Editing a minibinder against [ribosomal protein bS18]-alanine N-acetyltransferase

The target was [ribosomal protein bS18]-alanine N-acetyltransferase from Gammaproteobacteria, an enzyme that acetylates the amino terminus of a small ribosomal protein.

Target sequence, possibly one domain of the enzyme: MAVRAAVPGDEVELAALDSLVNPSPWTAEQFVDACREQEDRYECALVMVCDEQPEGFVVYSRVLDEACIHNIAIRPAMQGAGLGQLLLTAALARLREAGAARCYLEVRESNMAAIGFYRRLGFESGGVRRNYYTTAAGREDAVLMSRQLIEQEC

Starting binder, 78 residues: GMSEEERRRREEEDRRRRERYYREAKQYRDEVRSGRRRPLSPKKERQLNIVIELLQDPELPPRLLDPANRAFRRIASQ

Structure prediction before any mutation:
């Protein structure tokens, strides 16, 4: 089991993996920027691989000291073994090393397991974005969560 | 799975949000440069210029708009 940066050509497999777990799956085109080989890019992805098979990913970004987690997925058969925590921790470490001071994410309010997961990793709820997600029945609110990556000044 | 109508609506919402964020950041910079606001440190001014350039870029992925705006808000809240 290894973690590597996403590269051009990963987009189709990442989209396929996302479609297994995401109610609103990203298309391959939406992964292009995260897979771009470009110095000082603002958006990146880490891919978890086992025997060269992608088993999970995290897409994240940084603009100056502000970071965001945009999407995270673990193949269903690989869930329950702490792999999401490993991926997110790796992304946060890279963000901290790059100079990010804070990290934000949005999560469906109905996704209580993910909210609990993020809380165990130090994220706190900080607001709600009404009707942020599209569902089969209409729309769903997002919970905005955040954490500090470096010591904050009092 | 998004319908064409929903995709078009999302794109318009993103366009309006980018325009608003750009306008606010640029107005803040103009006010600093004209002396109507407290001067920024050289580091903060460079950071503000970076954010404004990102918001001007029509190819900036929409999911980066909020991170860019949060960076602007941090600079402006000094």
């Amino acid at each position: 089991m290894a973690v590597r940066a996403a590269v051009p050509g990963d987009e189709v497999e990442l989209a396929a993996l996302d479609s297994l777990v995401n109610p609103s799956p990203w298309t391959a085109e939406q992964f292009v920027d995260a897979c771009r080989e470009q110095e000082d890019r603002y958006e990146c992805a880490l891919v978890m691989v086992c025997d060269e098979q992608p088993e999970g990913f995290v897409v994240y970004s940084r603009v100056l000291d502000e970071a965001c987690i945009h999407n995270i997925a673990i193949r269903p058969a690989m869930q329950g073994a702490g792999l999401g925590q490993l991926l997110l921790t790796a992304a946060l470490a890279r963000l901290r090393e790059a100079g990010a001071a804070r990290c934000y994410l949005e999560v469906r309010e109905s996704n209580m397991a993910a909210i609990g997961f993020y809380r165990r990793l130090g994220f706190e709820s900080g607001g709600v974005r009404r009707n942020y997600y599209t569902t089969a029945a209409g729309r769903e609110d997002a919970v905005l969560m955040s954490r500090q990556l470096i010591e904050q000044e009092c | 799975g998004m319908s064409e109508e929903e995709r078009r609506r999302r794109e318009e919402e993103d366009r309006r949000r980018r325009e608003r964020y750009y306008r606010e950041a640029k107005q803040y910079r103009d006010e600093v440069r004209s002396g109507r606001r407290r001067p920024l440190s050289p580091k903060k001014e460079r950071q503000l210029n970076i954010v404004i350039e990102l918001l001007q870029d029509p190819e900036l992925p929409p999911r980066l708009l909020d991170p860019a705006n949060r960076a602007f808000r941090r600079i402006a809240s000094q």

The site lay mostly on strands and loops. There the target offered nonpolar surface at Tyr42, Val63, Leu64 and Cys68, along with the acidic Glu43, Asp65, Glu66 and Glu106 and the basic Arg129. The binder met this surface chiefly through its second and third helices and the loop between them.

All structures were predicted, and all outcomes were computed from those models, not measured. Each round edited the incumbent, meaning the best design up to that point.

1. R74D left predicted affinity about the same. In the binder's third helix, Arg74 had formed a salt bridge with target Glu66 while lying near the like charge of target Arg102. Aspartate gave up the bridge and set a negative charge beside Glu66. Elsewhere, binder Asp57 and Leu60 gained contacts with target Tyr42, and several like-charge pairings disappeared, so costs and benefits may have cancelled. The starting design remained the incumbent.

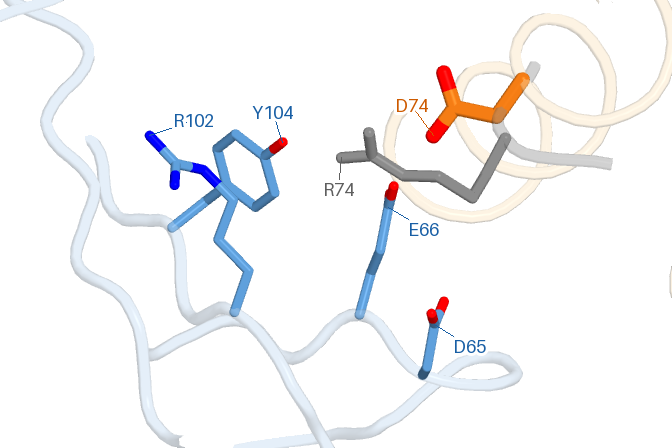
R74D is shown with the old side chain in gray, the new one in orange, and target Asp65, Glu66, Arg102 and Tyr104 in blue. In every panel, a dashed line is a polar contact in that particular model; the description keeps to bonds found in a majority of the models.

2. A71D was expected to hurt binding and was not kept. Binder Ala71, also in the third helix, had rested against target Leu64. The variant could not be placed reliably on the target, so its contacts were unknown. A carboxylate is costly to strip of water, and a leucine offers nothing in return, which may explain the loss.

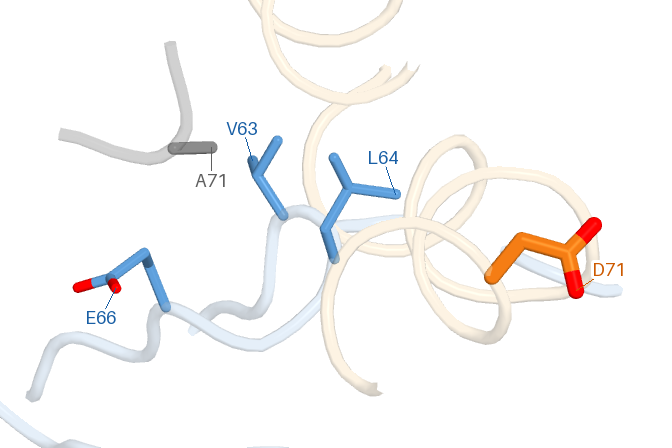
A71D is shown near target Val63, Leu64 and Glu66, with the variant laid onto the earlier design's pose.

3. With L54V/D66N, predicted affinity rose sharply. In the binder's second helix, Leu54 had touched target Tyr42 and Val63, whereas valine reached only Tyr42. In the third, Asp66 had formed a salt bridge with target Arg129 but lay close to the acidic target Glu106; the neutral asparagine hardly met either. Binder Leu64, Pro67 and Ala68 gained packing against target Tyr42, Glu66 and Val63, respectively. Removing the charge may have let the helix settle, although this round alone could not separate the edits. Both were carried forward.

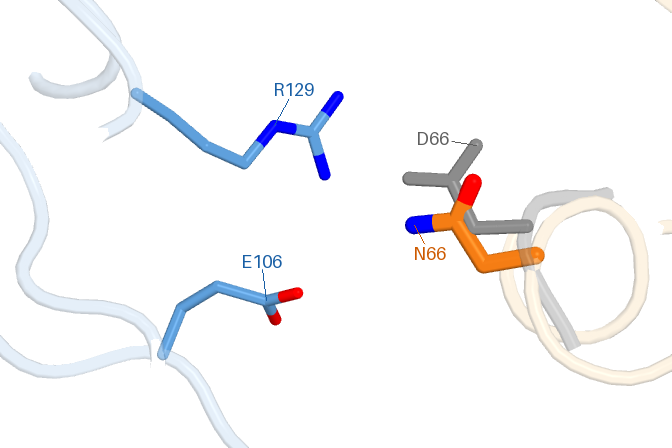
D66N is shown with target Glu106 and Arg129.

4. N66R/A71L brought a large predicted loss and was discarded. Binder Asn66 had only grazed target Glu106 and Arg129, and binder Ala71 had lain against target Leu64. No dependable model of the new complex emerged. Arginine might have been repelled by Arg129, or leucine might have been too bulky for the alanine's place.

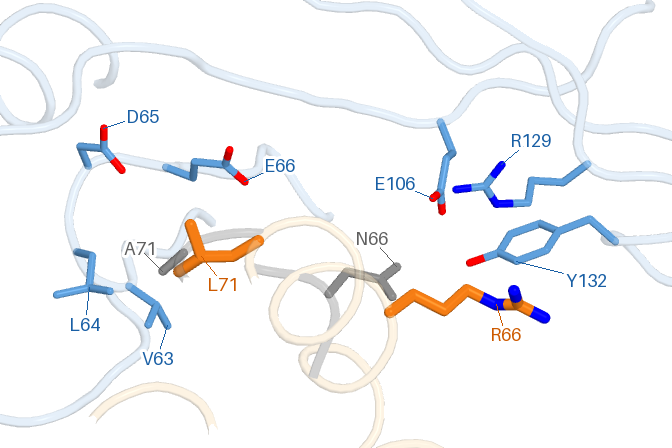
A71L and N66R are shown with target residues including Val63, Leu64, Glu106 and Arg129.

5. R10L/A71H was predicted to diminish binding greatly, and the incumbent stood. Arg10, in the binder's first helix, had made only glancing contact with target Thr134, while histidine replaced the small side chain facing target Leu64. The variant's placement was uncertain. Crowding at binder position 71 would fit rounds 2 and 4, but a contribution from R10L could not be excluded.

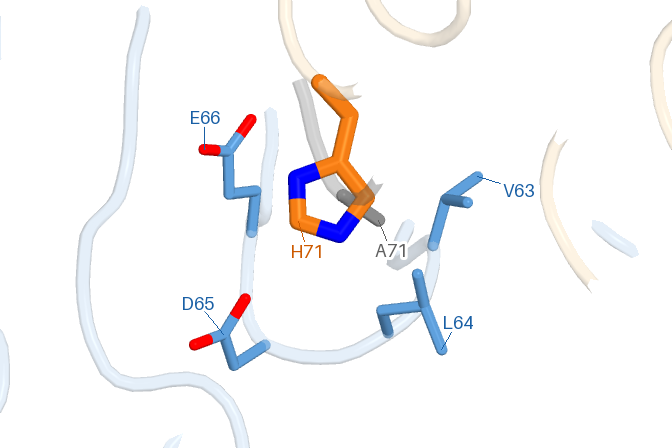
A71H is shown beside target Val63, Leu64, Asp65 and Glu66.

6. After L64D/P67A, predicted affinity fell steeply, and neither edit was kept. Both removed nonpolar surface from the binder's third helix, where Leu64 had lain against target Tyr42 and Pro67 against target Val63, Glu66 and Cys68. The variant found no convincing position on the target. Either a charge facing the aromatic ring or the loss of the proline could have been responsible.

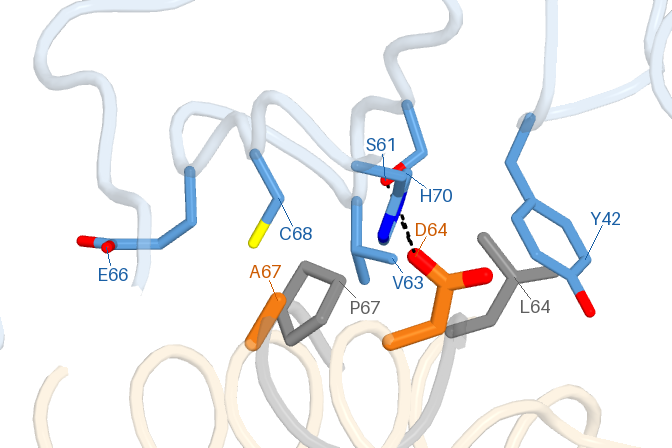
P67A and L64D are shown with target residues including Tyr42, Val63, Glu66 and Cys68.

7. P61Q gave a predicted loss and was set aside. Pro61, in the loop before the binder's third helix, had touched target Asp33. Glutamine kept that contact and added a hydrogen bond, but binder Pro67 lost its packing against target Glu66. Proline restricts the backbone, and that restraint may have been worth more than a hydrogen bond made in competition with water.

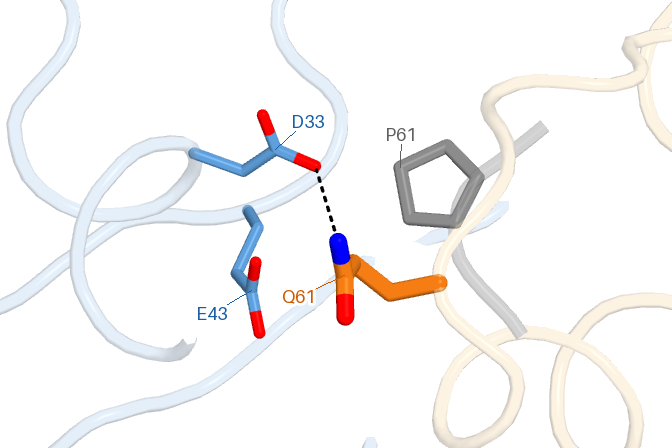
P61Q is shown near target Asp33 and Glu43.

8. P67A on its own was expected to hurt binding severely. The binder's proline had fitted against target Val63, Glu66 and Cys68, and with alanine no trustworthy arrangement of the complex was found. This edit was therefore enough to cause a large loss like that of round 6, leaving the effect of L64D unknown. The ring probably supplied both packing surface and a particular local backbone shape. Pro67 stayed.

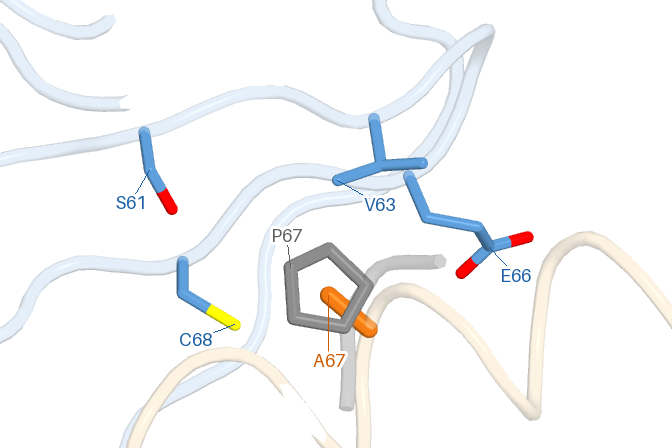
P67A is shown with target Ser61, Val63, Glu66 and Cys68.

9. N66E/R74Q made predicted affinity fall far below the incumbent's. Glutamate returned a negative charge to binder position 66, which had been near target Glu106, and glutamine removed the positive charge that had paired with target Glu66. The model was too uncertain to show new contacts. Because position 74 had tolerated aspartate in round 1, N66E was the likelier cause, though it was not tested alone. Both edits were dropped.

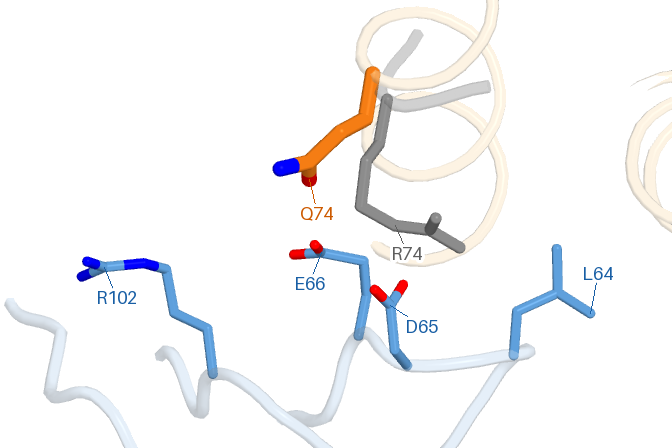
R74Q is shown near target Leu64, Asp65, Glu66 and Arg102.

10. V51I/P67V produced a large predicted loss and was rejected. In the binder's second helix, Ile51 pressed against target Leu64, which Val51 had scarcely reached. Binder Val67 kept the proline's partners, target Val63, Glu66 and Cys68. Binder Asp57 and Leu60 gained contacts with target Tyr42, while binder Ala71 parted from target Leu64. These contacts did not readily explain so large a loss; touching the same residues may not have reproduced the proline's fit.

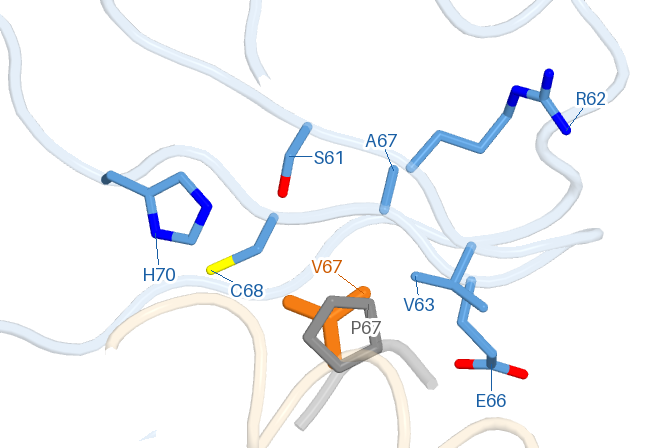
P67V is shown with target residues including Val63, Glu66 and Cys68.

11. V54L was predicted to boost binding, and the variant became the incumbent. Binder Val54 had touched only target Tyr42, and the longer leucine again spanned both Tyr42 and Val63, presumably covering more nonpolar surface. The design now differed from the start by D66N alone. This assigned the large predicted gain of round 3 to the asparagine, with L54V having been a cost.

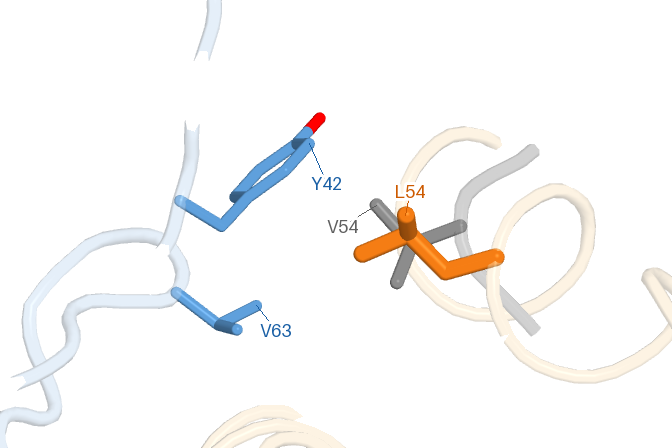
V54L is shown beside target Tyr42 and Val63.

12. P61Q/P67A was expected to hurt binding greatly and was not retained. Binder Gln61 again added a hydrogen bond to target Asp33. Binder Ala67 touched only target Val63, giving up the proline's contacts with Glu66 and Cys68. New contacts elsewhere, including a salt bridge from binder Arg74 to target Asp65, did not compensate. The result agreed with the predicted loss from each edit separately.

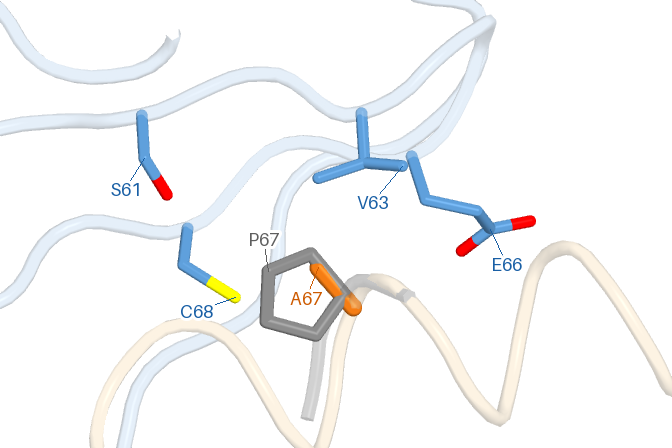
P67A is shown near target Ser61, Val63, Glu66 and Cys68.

13. With R63M, predicted affinity fell sharply. Arg63, early in the binder's third helix, had lain against target Trp26 and His70, hydrogen-bonded to the backbone of target Gln30 and formed a salt bridge with target Glu43. Methionine instead packed against target Glu43, Val59, Ser61 and His70, with backbone hydrogen bonds to the last two. These apparently could not replace the charge pairing and side-chain hydrogen bonding of arginine, which was kept.

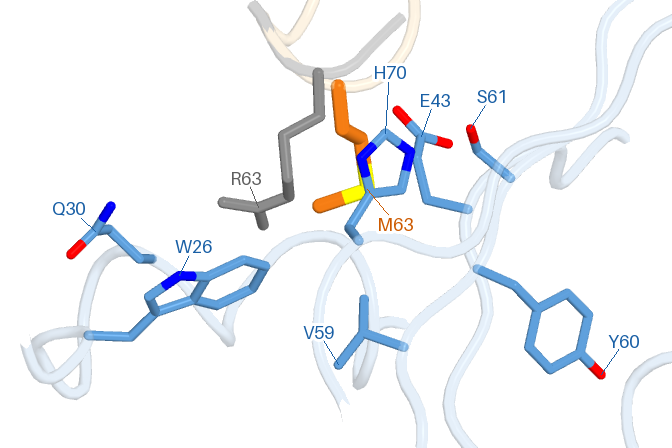
R63M is shown with target residues including Trp26, Gln30, Glu43 and His70.

14. P67M/I75M led to a large predicted loss, leaving the incumbent unchanged. Binder Met67 retained contact with target Val63 and Cys68 but exchanged Glu66 for Arg62 and Ala67. Binder position 75 only brushed target Leu64, before and after. Binder Ala68 also lost target Val63, and binder Arg70 lost a salt bridge with target Glu106. The long side chain at position 67 may have unseated the helix, although neither edit was isolated.

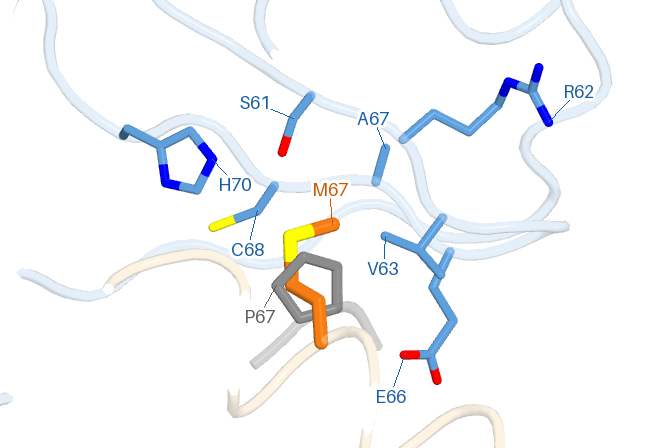
P67M is shown with target residues including Arg62, Val63, Glu66, Ala67 and Cys68.

15. Q47E was expected to help binding and was carried forward. In the binder's second helix, glutamate rested against target Leu64 just as glutamine had, so the local contacts did not explain the gain. Farther away, binder Arg74 moved its salt bridge from target Glu66 to Asp65 and left the neighborhood of target Arg102, while binder Arg63 added packing against target Glu43. The benefit may thus have been indirect.

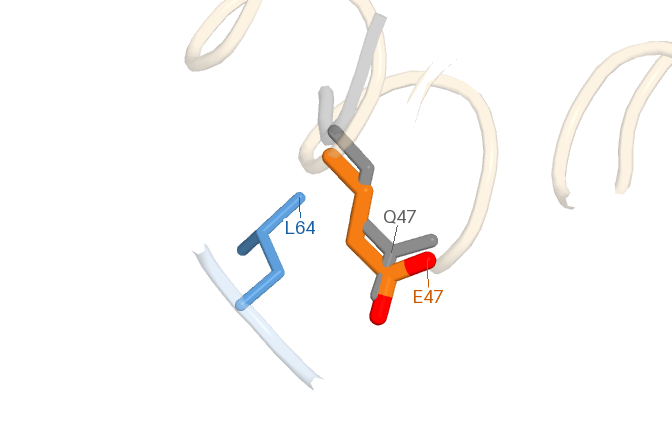
Q47E is shown beside target Leu64.

16. R63I was predicted to diminish binding, and the incumbent stood. Binder Ile63 lost the arginine's contacts with target Trp26 and Gln30 and its salt bridge to Glu43. Like methionine, it lay against target Glu43, Val59, Ser61 and His70 and made backbone hydrogen bonds, and here the binder shifted on the target. The two nonpolar replacements together suggested that this spot favored arginine's reach and polar tip.

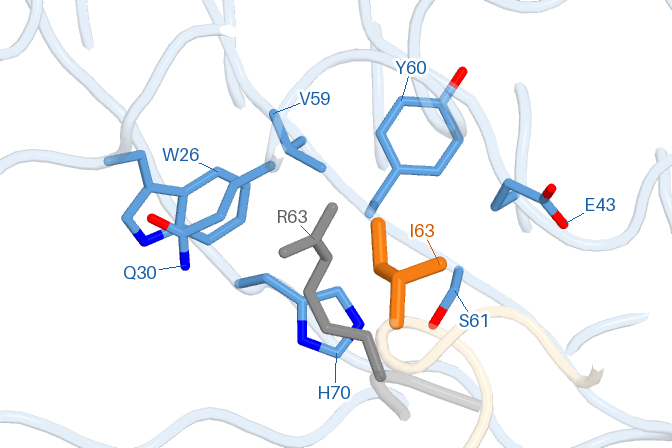
R63I is shown with target residues including Trp26, Glu43, Val59, Ser61 and His70.

The best design was the incumbent from round 15. It carried Q47E/D66N, had a confidently modelled interface, and represented a large predicted gain over the start.

Final sequence: GMSEEERRRREEEDRRRRERYYREAKQYRDEVRSGRRRPLSPKKERELNIVIELLQDPELPPRLLNPANRAFRRIASQ

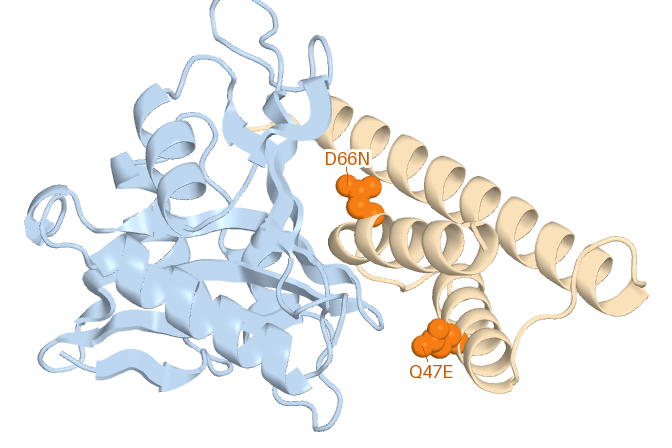
The final complex is shown with the target in pale blue, the binder in pale orange, and the side chains changed by Q47E/D66N as orange spheres.

Against this target, the predictions favor a binder that fits closely over Tyr42, Val63, Leu64 and Cys68. Binder position 67 called for proline: alanine alone caused a large predicted loss, and paired edits containing valine or methionine fared badly too. Leucine served better than valine at binder position 54, where it reached both target Tyr42 and Val63, supported by binder Leu64 and Ala68. Target Leu64 was covered by binder Glu47, Ile50 and Ala71. Glutamate was preferred to glutamine at position 47, and position 71 is best kept small and uncharged, although only aspartate was tested there alone.

Among the polar contacts, the predictions favor arginine at binder position 63, engaging target Trp26, Gln30, Glu43 and His70, with proline in the preceding loop at position 61. Binder Arg70 and Arg74 paired with target Glu106 and Asp65, though position 74 had tolerated a charge reversal in the starting design. At binder position 66, near the opposite charges of target Glu106 and Arg129, neutral asparagine gave the largest predicted gain. The changes to avoid are a charge at position 66, a nonpolar side chain at 63, bulk or charge at 71, and replacement of either interface proline.